Shaping a nanobody against a DUF7793 protein

The target is a DUF7793 domain-containing protein from Aquaticitalea lipolytica, possibly just one domain of it.

Target sequence: MFFGIAIDFPFVTENVMTKQIQLDRVKFWRDNGVLFCKVQNSDNGQVIKKDNINDYIKAITTLSNGEYYPLLIDFRDVDNKDTISQVRLLANNTELKSVILSKSFVVNSAFMQFMLVVLHGIYDPIIPNKVFKNFESAFQYSVEINQIFNAHS

The binder is a 125-residue nanobody, numbered sequentially along its chain rather than by an antibody scheme.

Starting sequence: QVQLVETGGGLVQTGGSLRLSCKASGRTSSLDIMGWFRQAPGKERDFVAKIDISLRRTTYADSVKGRFTISRDNASNMVYLLMNNLKPEDTAVYYCAATEYFIYNALSVENYDYWGQGTQVTVSS

The predicted pose of the binder on its target:
């Protein structure tokens, strides 16, 4: 059932491309009940800034299409020196919290995970902020959140 | 930005084996899925196998399970398709494909951003 419907999209239509949005060095898409955000590294420092978060929120609401999904944000390609401040900007943004079920940040080391969770205190008891050092764990958590919230729809 | 080149195609007898190789070059550090499709004469391009780098997961079309093996060499950005017990029905142009972003069920042509030129595999009776 699942594979038969999802696999047979018409090849000649352009509607497949509407599942992803590229905003400079940040890409958003929705798949399997999870919103993904991949951040590319920049030699010029931070890609995510306070001034551009509203554009990210618009991309998220477009992809969500009236529903609510967990957000998985992949920082594995971002230099460690630039990761903490960008994660904190996203974790603390009030408007972003209002359009998603959770934020899962994927980082490239246990040290970075420790720094964010313990020393920078990004926990949110209402809309969870979690930090993972591997993609599989973040993905499984996000799928579970989606199943809990969006089951029986 | 990413270029894919397939090698290893050729003519082989039924029951034989071939190994296809795909070399990825360019901006390869962001690739998340690499895989193989094939197009038989007069048919559409169909999924064969893929490897999800982030999930460390392999997926195979039912028609090739147990006979084909996909693998990846991280150091060289090479992806391989080892094809054993080949049948005439496996005759096709085989294409390497890749995408920069994760899709859980990337089984369709439209899920992939980059494509190789293809390599011919012909299985004789």
């Amino acid at each position: 059932m699942f594979f038969g419907i999802a696999i047979d999209f018409p090849f000649v239509t352009e509607n497949v491309m509407t599942k992803q949005i590229q905003l400079d060095r940040v890409k958003f898409w929705r798949d399997n009940g999870v919103l993904f955000c991949k951040v590319q590294n920049s030699d010029n420092g931070q890609v995510i800034k306070k001034d551009n978060i509203n554009d990210y929120i618009k991309a998220i609401t477009t992809l969500s299409n009236g529903e609510y999904y967990p957000l998985l944000i992949d920082f594995r390609d971002v230099d460690n020196k630039d990761t903490i401040s960008q994660v904190r900007l996203l974790a603390n943004n009030t408007e972003l919290k209002s359009v998603i079920l959770s934020k899962s940040f994927v980082v490239n080391s246990a040290f970075m995970q420790f720094m964010l969770v313990v020393l920078h205190g990004i926990y949110d008891p209402i809309i969870p902020n979690k930090v993972f050092k591997n993609f599989e764990s973040a993905f499984q958590y996000s799928v579970e959140i989606n199943q809990i919230f969006n089951a029986h729809s | 930005q990413v270029q894919l080149v397939e090698t290893g195609g050729g003519l082989v007898q039924t029951g034989g084996s071939l190994r296809l190789s795909c070399k990825a070059s360019g901006r390869t550090s962001s690739l998340d899925i690499m895989g193989w499709f094939r197009q038989a004469p007069g048919k559409e391009r169909d999924f064969v196998a893929k490897i999800d780098i982030s999930l460390r997961r392999t997926t195979y079309a039912d028609s090739v399970k147990g006979r084909f093996t996909i693998s990846r060499d991280n150091a060289s950005n090479m992806v391989y398709l080892l094809m054993n017990n080949l049948k005439p029905e496996d005759t096709a142009v085989y294409y390497c494909a890749a995408t920069e972003y994760f899709i859980y069920n990337a089984l369709s042509v439209e899920n992939y951003d980059y494509w190789g030129q293809g390599t011919q595999v012909t299985v004789s009776s």

The target site combines strand residues, including K27, W29, D31, F36 and K38, with helical F135, E136 and F139 and loop residues such as Q20, N32 and R76. The binder meets it with all three CDR loops, chiefly CDR3. Every structure and binding change here is computed, not measured. Each trial makes one or more swaps in the incumbent, the best design so far.

Trial 1. True or false: relative to the starting design, S54D, F102W and S108I together would favor binding.

Prediction: False; they would strongly disfavor it. In the binder, S54 of CDR2 hydrogen-bonds to target R76 and touches F135, while S108 of CDR3 has no steady contact. F102, also in CDR3, lies against target F36, F135 and F139, its backbone hydrogen-bonded to W29. The variant cannot be placed reliably. Tryptophan may crowd that aromatic cluster, but three simultaneous swaps obscure the cause.

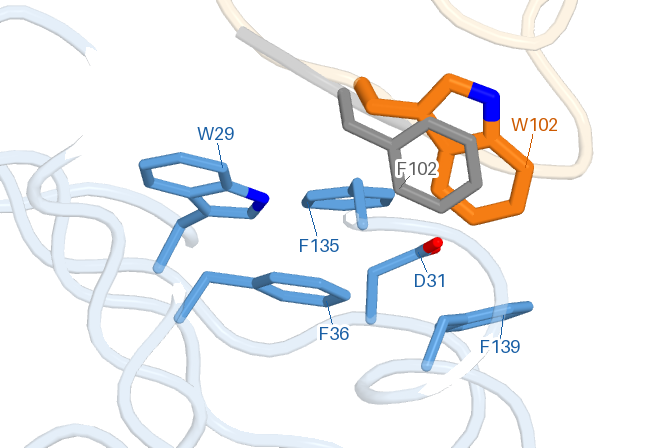
F102W laid onto the earlier pose near target W29, F36, F135 and F139, with the old side chain gray, the new orange and target residues blue. In every panel, a dashed line is a polar contact in that particular model; a bond that most other predictions lack is treated as absent in the text.

Trial 2. Is the combination of S30R, S54D and Y104V an upgrade over the incumbent?

Prediction: No, it's a large downgrade, with no dependable bound position. Binder S30 in CDR1 makes a backbone hydrogen bond to target K38. Binder Y104 makes one to D31 and rests against N32 and F139. Valine offers less surface than tyrosine, and arginine brings positive charge near a lysine. Either could hurt, as could S54D.

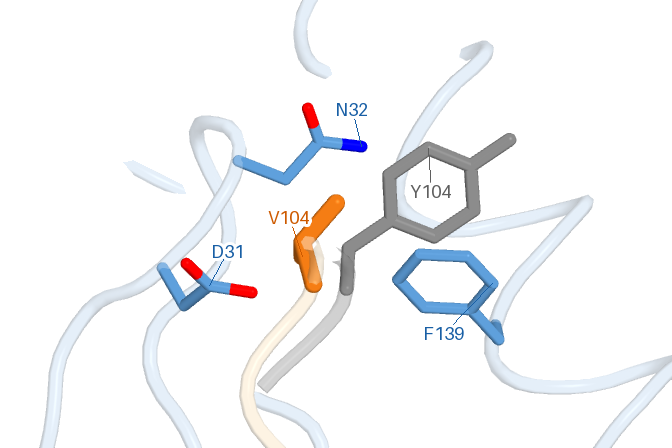
Y104V laid onto the earlier pose beside target D31, N32 and F139.

Trial 3. Does the variant with R27H, L55K and Y101H bind less or more avidly than the incumbent?

Prediction: Far less avidly. Binder R27 only grazes target Q40, but L55 leans on F135 and E136, and Y101 covers Q20, K27 and W29. No trustworthy complex emerges. Making two packing side chains more polar plausibly costs nonpolar contact, though neither swap is tested alone.

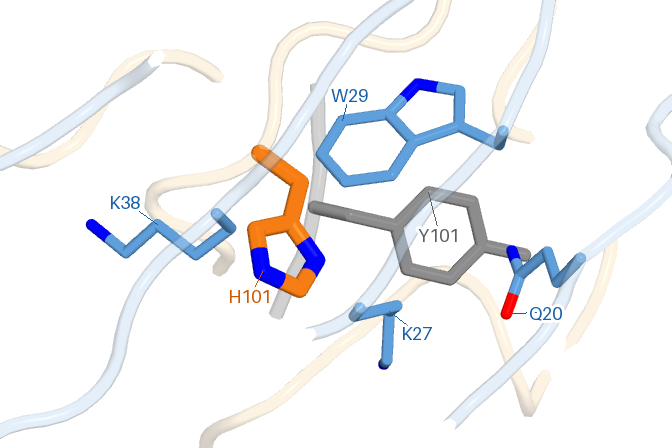
Y101H with target Q20, K27, W29 and K38.

Trial 4. Do I103Y and N105R reduce the binder's affinity for the target?

Prediction: Yes, they reduce it. In CDR3, I103 sits against target D31, and N105 has no lasting contact. Both replacements are larger, and one adds charge. The variant's placement is uncertain, so the contacts cannot say which swap matters.

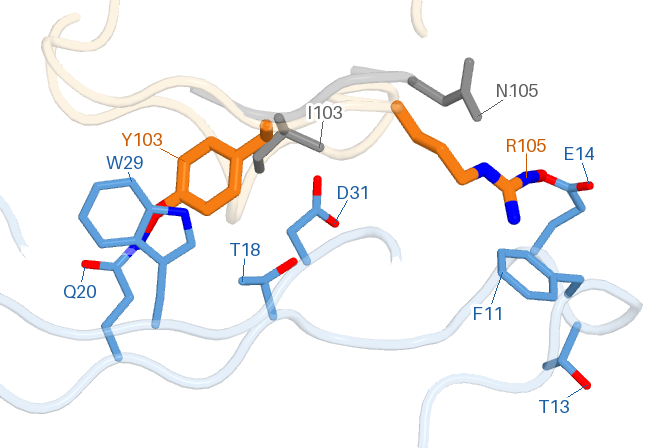
I103Y and N105R with target residues including T18, Q20, W29 and D31.

Trial 5. What is the net effect on binding when the incumbent takes S54I and N105D?

Prediction: A net loss. Isoleucine cannot make binder S54's side-chain hydrogen bond to target R76, and aspartate adds charge at a position that has no steady partner. With no reliable pose for the variant, the cause remains open.

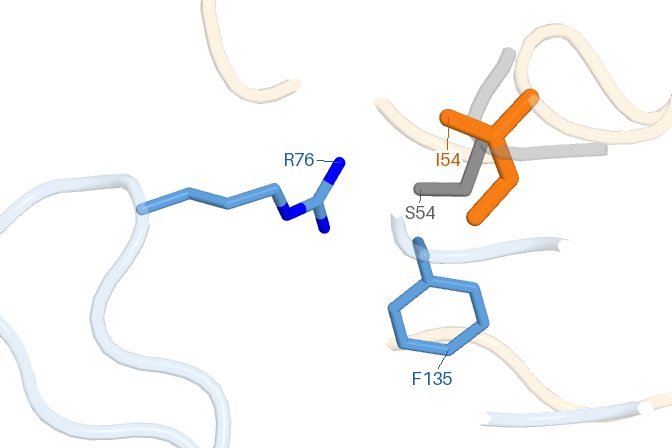
S54I beside target R76 and F135.

Trial 6. True or false: relative to the incumbent, Y101I would favor binding.

Prediction: True. Isoleucine at binder position 101 touches the same target residues as tyrosine: Q20, K27 and W29. The contact partners therefore don't explain the gain, but a compact, branched hydrocarbon may fit better against the tryptophan ring and the lysine's nonpolar stem. Y101I is carried forward. In this new incumbent, neighboring binder E100 forms a salt bridge with target K27.

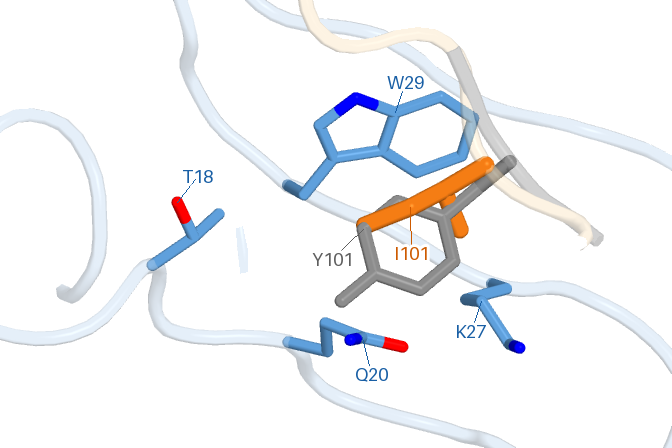
Y101I among target T18, Q20, K27 and W29.

Trial 7. Is R27E an upgrade over the incumbent?

Prediction: No, it's a sideways move. The faint contact between binder R27 and target Q40 disappears, the binder shifts, and its I103 leaves target D31. That even a charge reversal matters so little suggests this CDR1 position is peripheral. The incumbent keeps R27.

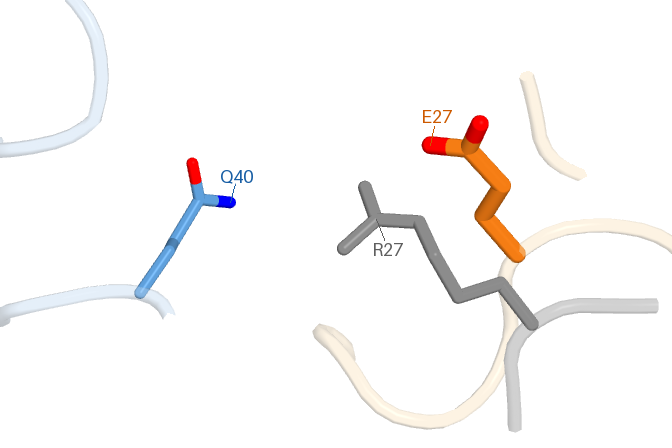
R27E near target Q40.

Trial 8. Does the F102W variant bind less or more avidly than the incumbent?

Prediction: Far less avidly. Binder F102 nestles among target F36, F135 and F139, whereas the tryptophan variant finds no convincing pose. The double ring is probably too large or wrongly shaped for that space. This lone swap could also account for trial 1, although the other swaps there may have contributed.

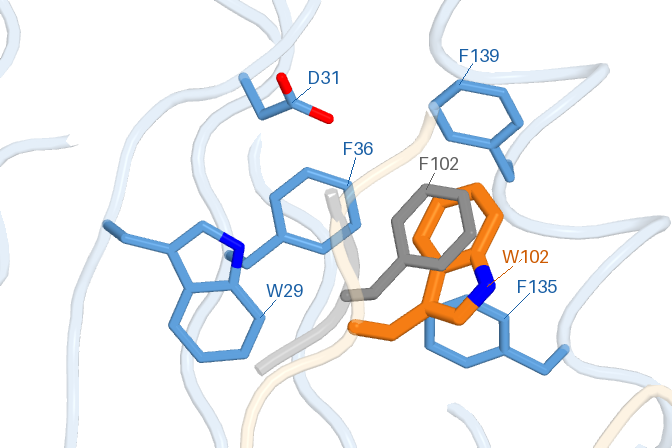
F102W with target W29, D31, F36, F135 and F139.

Trial 9. Do I101V and F102Y reduce the binder's affinity?

Prediction: Yes, sharply. Binder V101 still touches target Q20, K27 and W29, and Y102 keeps the three phenylalanine contacts and the backbone bond to W29. The binder shifts, even adding contacts from its L55 to target F139 and from its I103 to T18. These contacts don't explain the loss. Valine may fill its space less well, or tyrosine's hydroxyl may sit poorly among nonpolar rings.

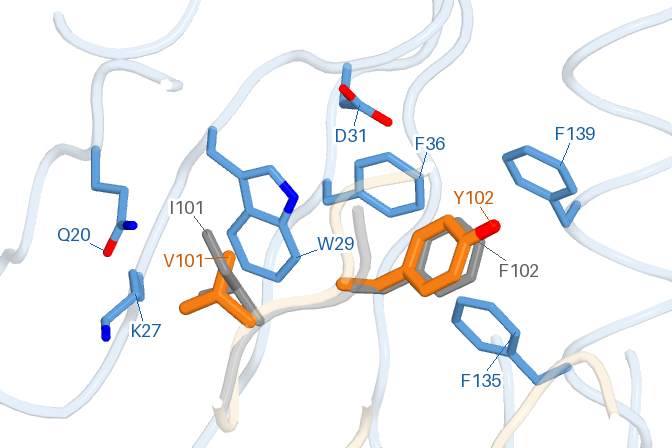
I101V and F102Y with target Q20, K27, W29, F36, F135 and F139.

Trial 10. What is the net effect on binding of F102Y alone?

Prediction: A large net loss. One added hydroxyl replaces binder F102's aromatic packing with an uncertain pose, so trial 9 needs no contribution from I101V to explain it. Tyrosine, like tryptophan, is bigger and more polar than phenylalanine, suggesting a snug pocket with no partner for a polar group.

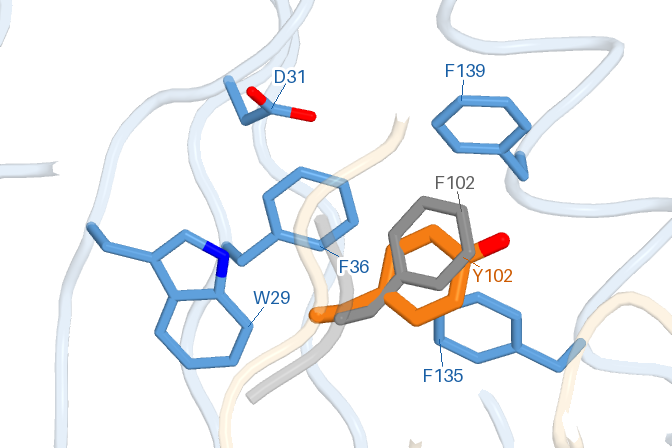
F102Y with target W29, D31, F36, F135 and F139.

Trial 11. True or false: relative to the incumbent, S54T, E100R and Y104E would favor binding.

Prediction: False; they would greatly disfavor it, leaving no credible complex. Arginine at binder position 100 could turn the salt bridge with target K27 into repulsion. Glutamate at 104 removes the ring beside target F139 and brings negative charge near D31. S54T looks milder, but the effects cannot be separated.

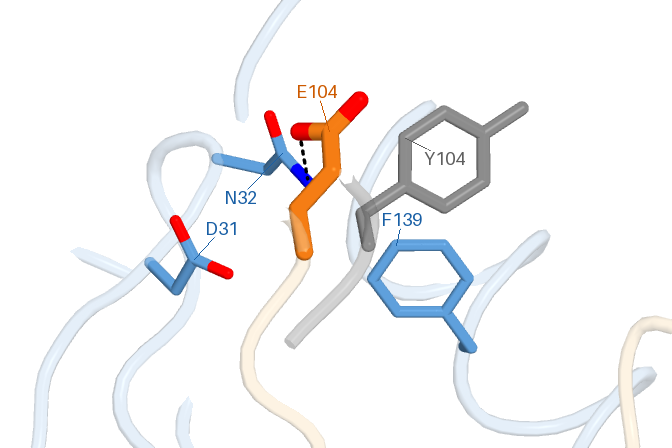
Y104E beside target D31, N32 and F139.

Trial 12. Is the pair S54P and I103L an upgrade over the incumbent?

Prediction: Yes, it's an upgrade. Binder P54 keeps the contact with target F135 but gives up the hydrogen bond to R76, while L103 still rests on D31. The binder shifts, and its E100 loses the salt bridge to K27. Meanwhile binder D32 in CDR1 gains salt bridges to target K38 and R76, despite approaching the like-charged D74.

Proline may stiffen CDR2 and leucine may reseat CDR3, but neither earns separate credit. The serine's hydrogen bond is evidently dispensable here, so its loss alone is a weak explanation for trial 5. Both swaps join the incumbent.

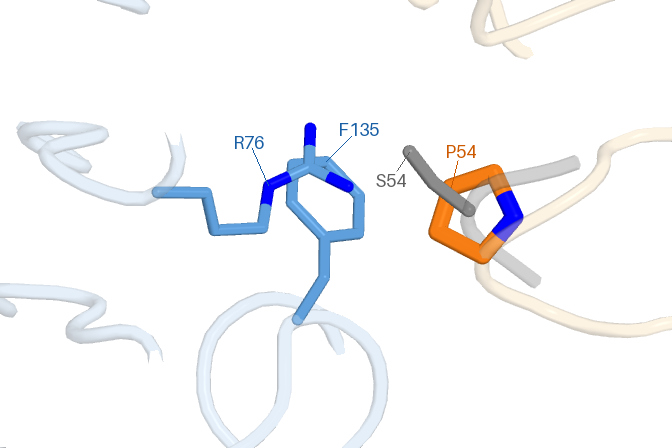
S54P beside target R76 and F135.

Trial 13. Does the variant with S30F, P54D and L103P bind less or more avidly than the incumbent?

Prediction: Far less avidly, and its position is unresolved. Phenylalanine adds bulk where binder S30 bonds to target K38, and aspartate puts charge against F135. Proline at 103 could distort CDR3 between its backbone bonds to W29 and D31. Aspartate at 54 again accompanies a large loss, but always alongside other suspects.

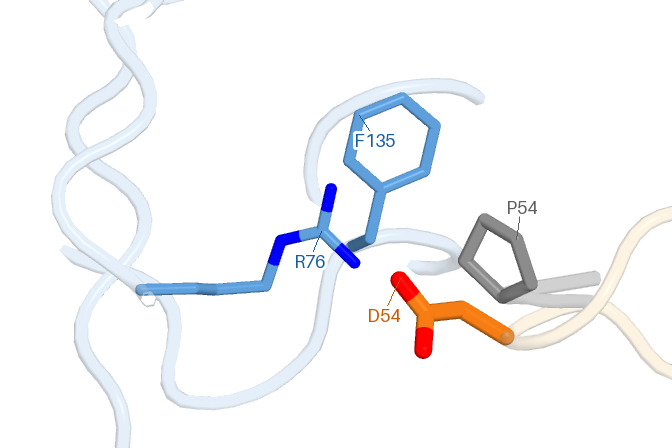
P54D laid onto the earlier pose near target R76 and F135.

Trial 14. Do T99L, E100Y and N111E reduce the binder's affinity?

Prediction: No, they raise it. Binder Y100 preserves the backbone hydrogen bond that E100 makes to target K38 and also packs against that lysine, plausibly laying its ring along the hydrocarbon stem. L99, like T99, has no steady contact. E111, unlike N111, brushes target V16, M17 and T18, and binder E110 now rests on M17. The added surface may explain the gain, which belongs to the three CDR3 swaps jointly. All are carried forward.

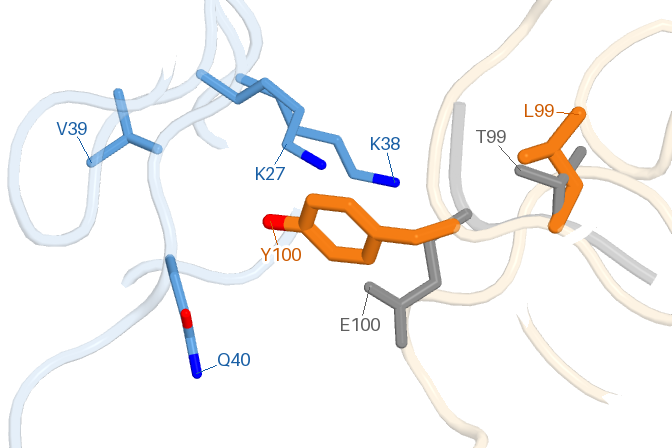
E100Y and T99L near target K27, K38, V39 and Q40.

Trial 15. What is the net effect on binding when the incumbent takes Y100E and F102Y?

Prediction: A large net loss, with no secure pose. The binder gives up its ring against target K38 and again brings a hydroxyl to the phenylalanine cluster. Since F102Y alone is so costly in trial 10, this says little about position 100.

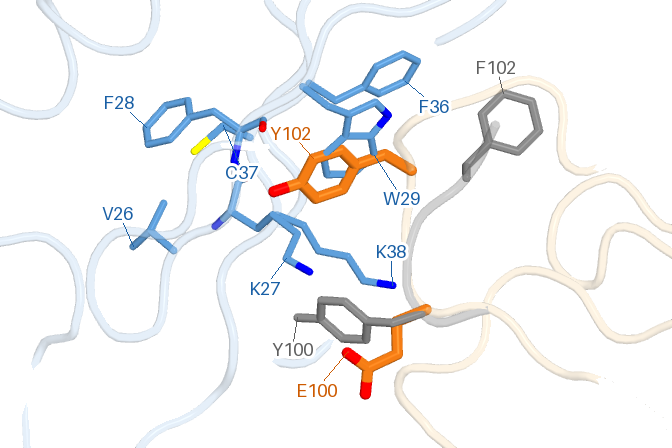
F102Y and Y100E laid onto the earlier pose near target K27, W29, F36 and K38.

Trial 16. True or false: relative to the incumbent, S29N would favor binding.

Prediction: False; binding would be about the same. Serine and asparagine at this CDR1 position both just skim target D77, and exchanging small polar groups at the rim apparently matters little. The incumbent keeps S29.

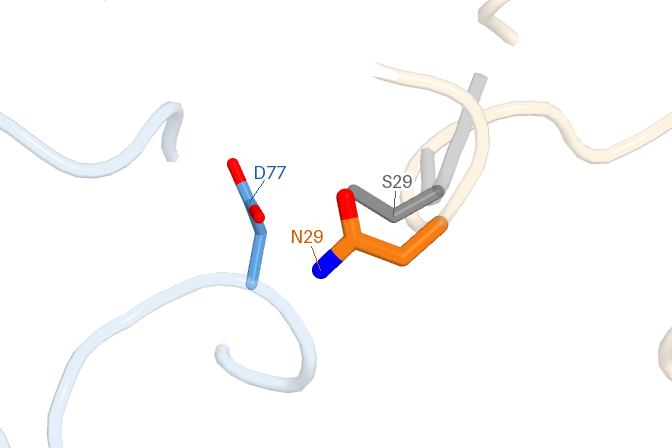
S29N near target D77.

Trial 17. Is the pair D32G and S108D an upgrade over the incumbent?

Prediction: No, it's a large downgrade. Glycine removes binder D32's salt bridges to target K38 and R76, and the binder shifts. Position 108 has no steady contact before or after. The lost bridges are the likeliest cause, apparently outweighing any relief from repulsion by target D74, though glycine's flexibility or S108D could contribute.

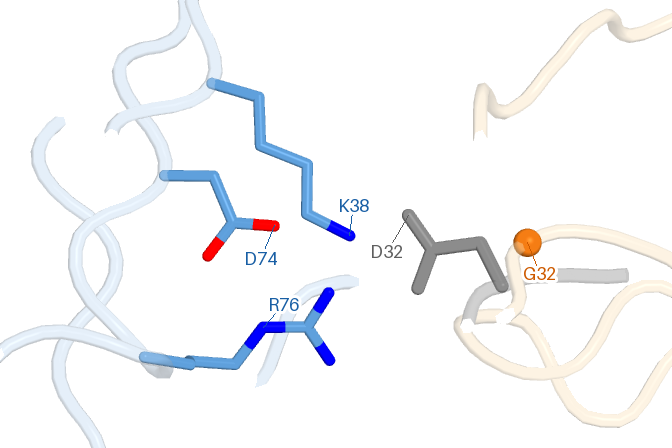
D32G with target K38, D74 and R76.

Trial 18. Does the variant with D32S, L55F and F102H bind less or more avidly than the incumbent?

Prediction: Far less avidly, without a dependable pose. Serine lacks the charge for binder D32's salt bridges, phenylalanine may crowd L55's place against target F135, E136 and F139, and histidine makes position 102 polar. No single swap can be blamed.

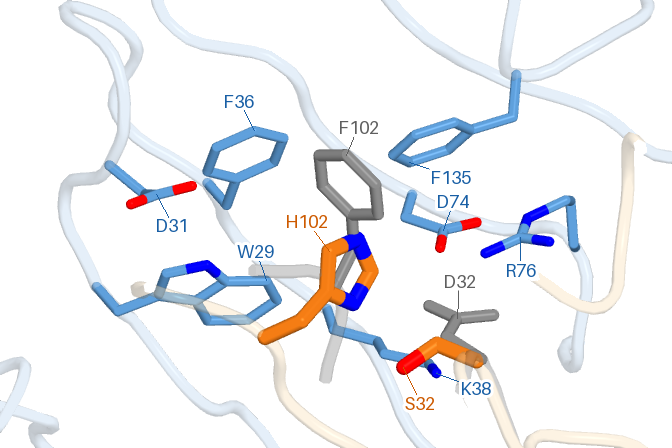
F102H and D32S laid onto the earlier pose near target F36, K38, R76 and F135.

The best design is the incumbent from trial 14, carrying S54P, T99L, E100Y, Y101I, I103L and N111E. It is predicted to bind far better than the start, and its interface is modelled with confidence.

Final sequence: QVQLVETGGGLVQTGGSLRLSCKASGRTSSLDIMGWFRQAPGKERDFVAKIDIPLRRTTYADSVKGRFTISRDNASNMVYLLMNNLKPEDTAVYYCAALYIFLYNALSVEEYDYWGQGTQVTVSS

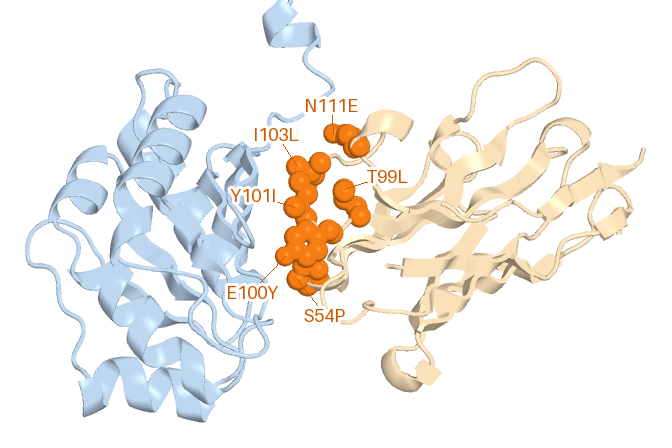
The whole final complex, with the target pale blue, the binder pale orange and side chains that differ from the start as orange spheres.

For this target, the predictions favor a CDR3 whose backbone hydrogen-bonds to target K38, W29 and D31 from binder positions 100, 102 and 104. The clearest side-chain preferences are phenylalanine at 102, among target F36, F135 and F139, and isoleucine over tyrosine at 101, against Q20, K27 and W29.

With less certainty, because the evidence comes from combined swaps, they favor tyrosine at binder 100 against target K38, leucine at 103 against T18 and D31, and tyrosine at 104 against N32 and F139. They also favor nonpolar proline and leucine at 54 and 55 beside target F135, and aspartate at 32 bridging K38 and R76. Binder positions 27 and 29 tolerate the swaps tried.

The predictions argue most firmly against tryptophan or tyrosine at 102, and more tentatively against removing the charge at 32, adding charge at 54 or 55, or losing the ring at 104.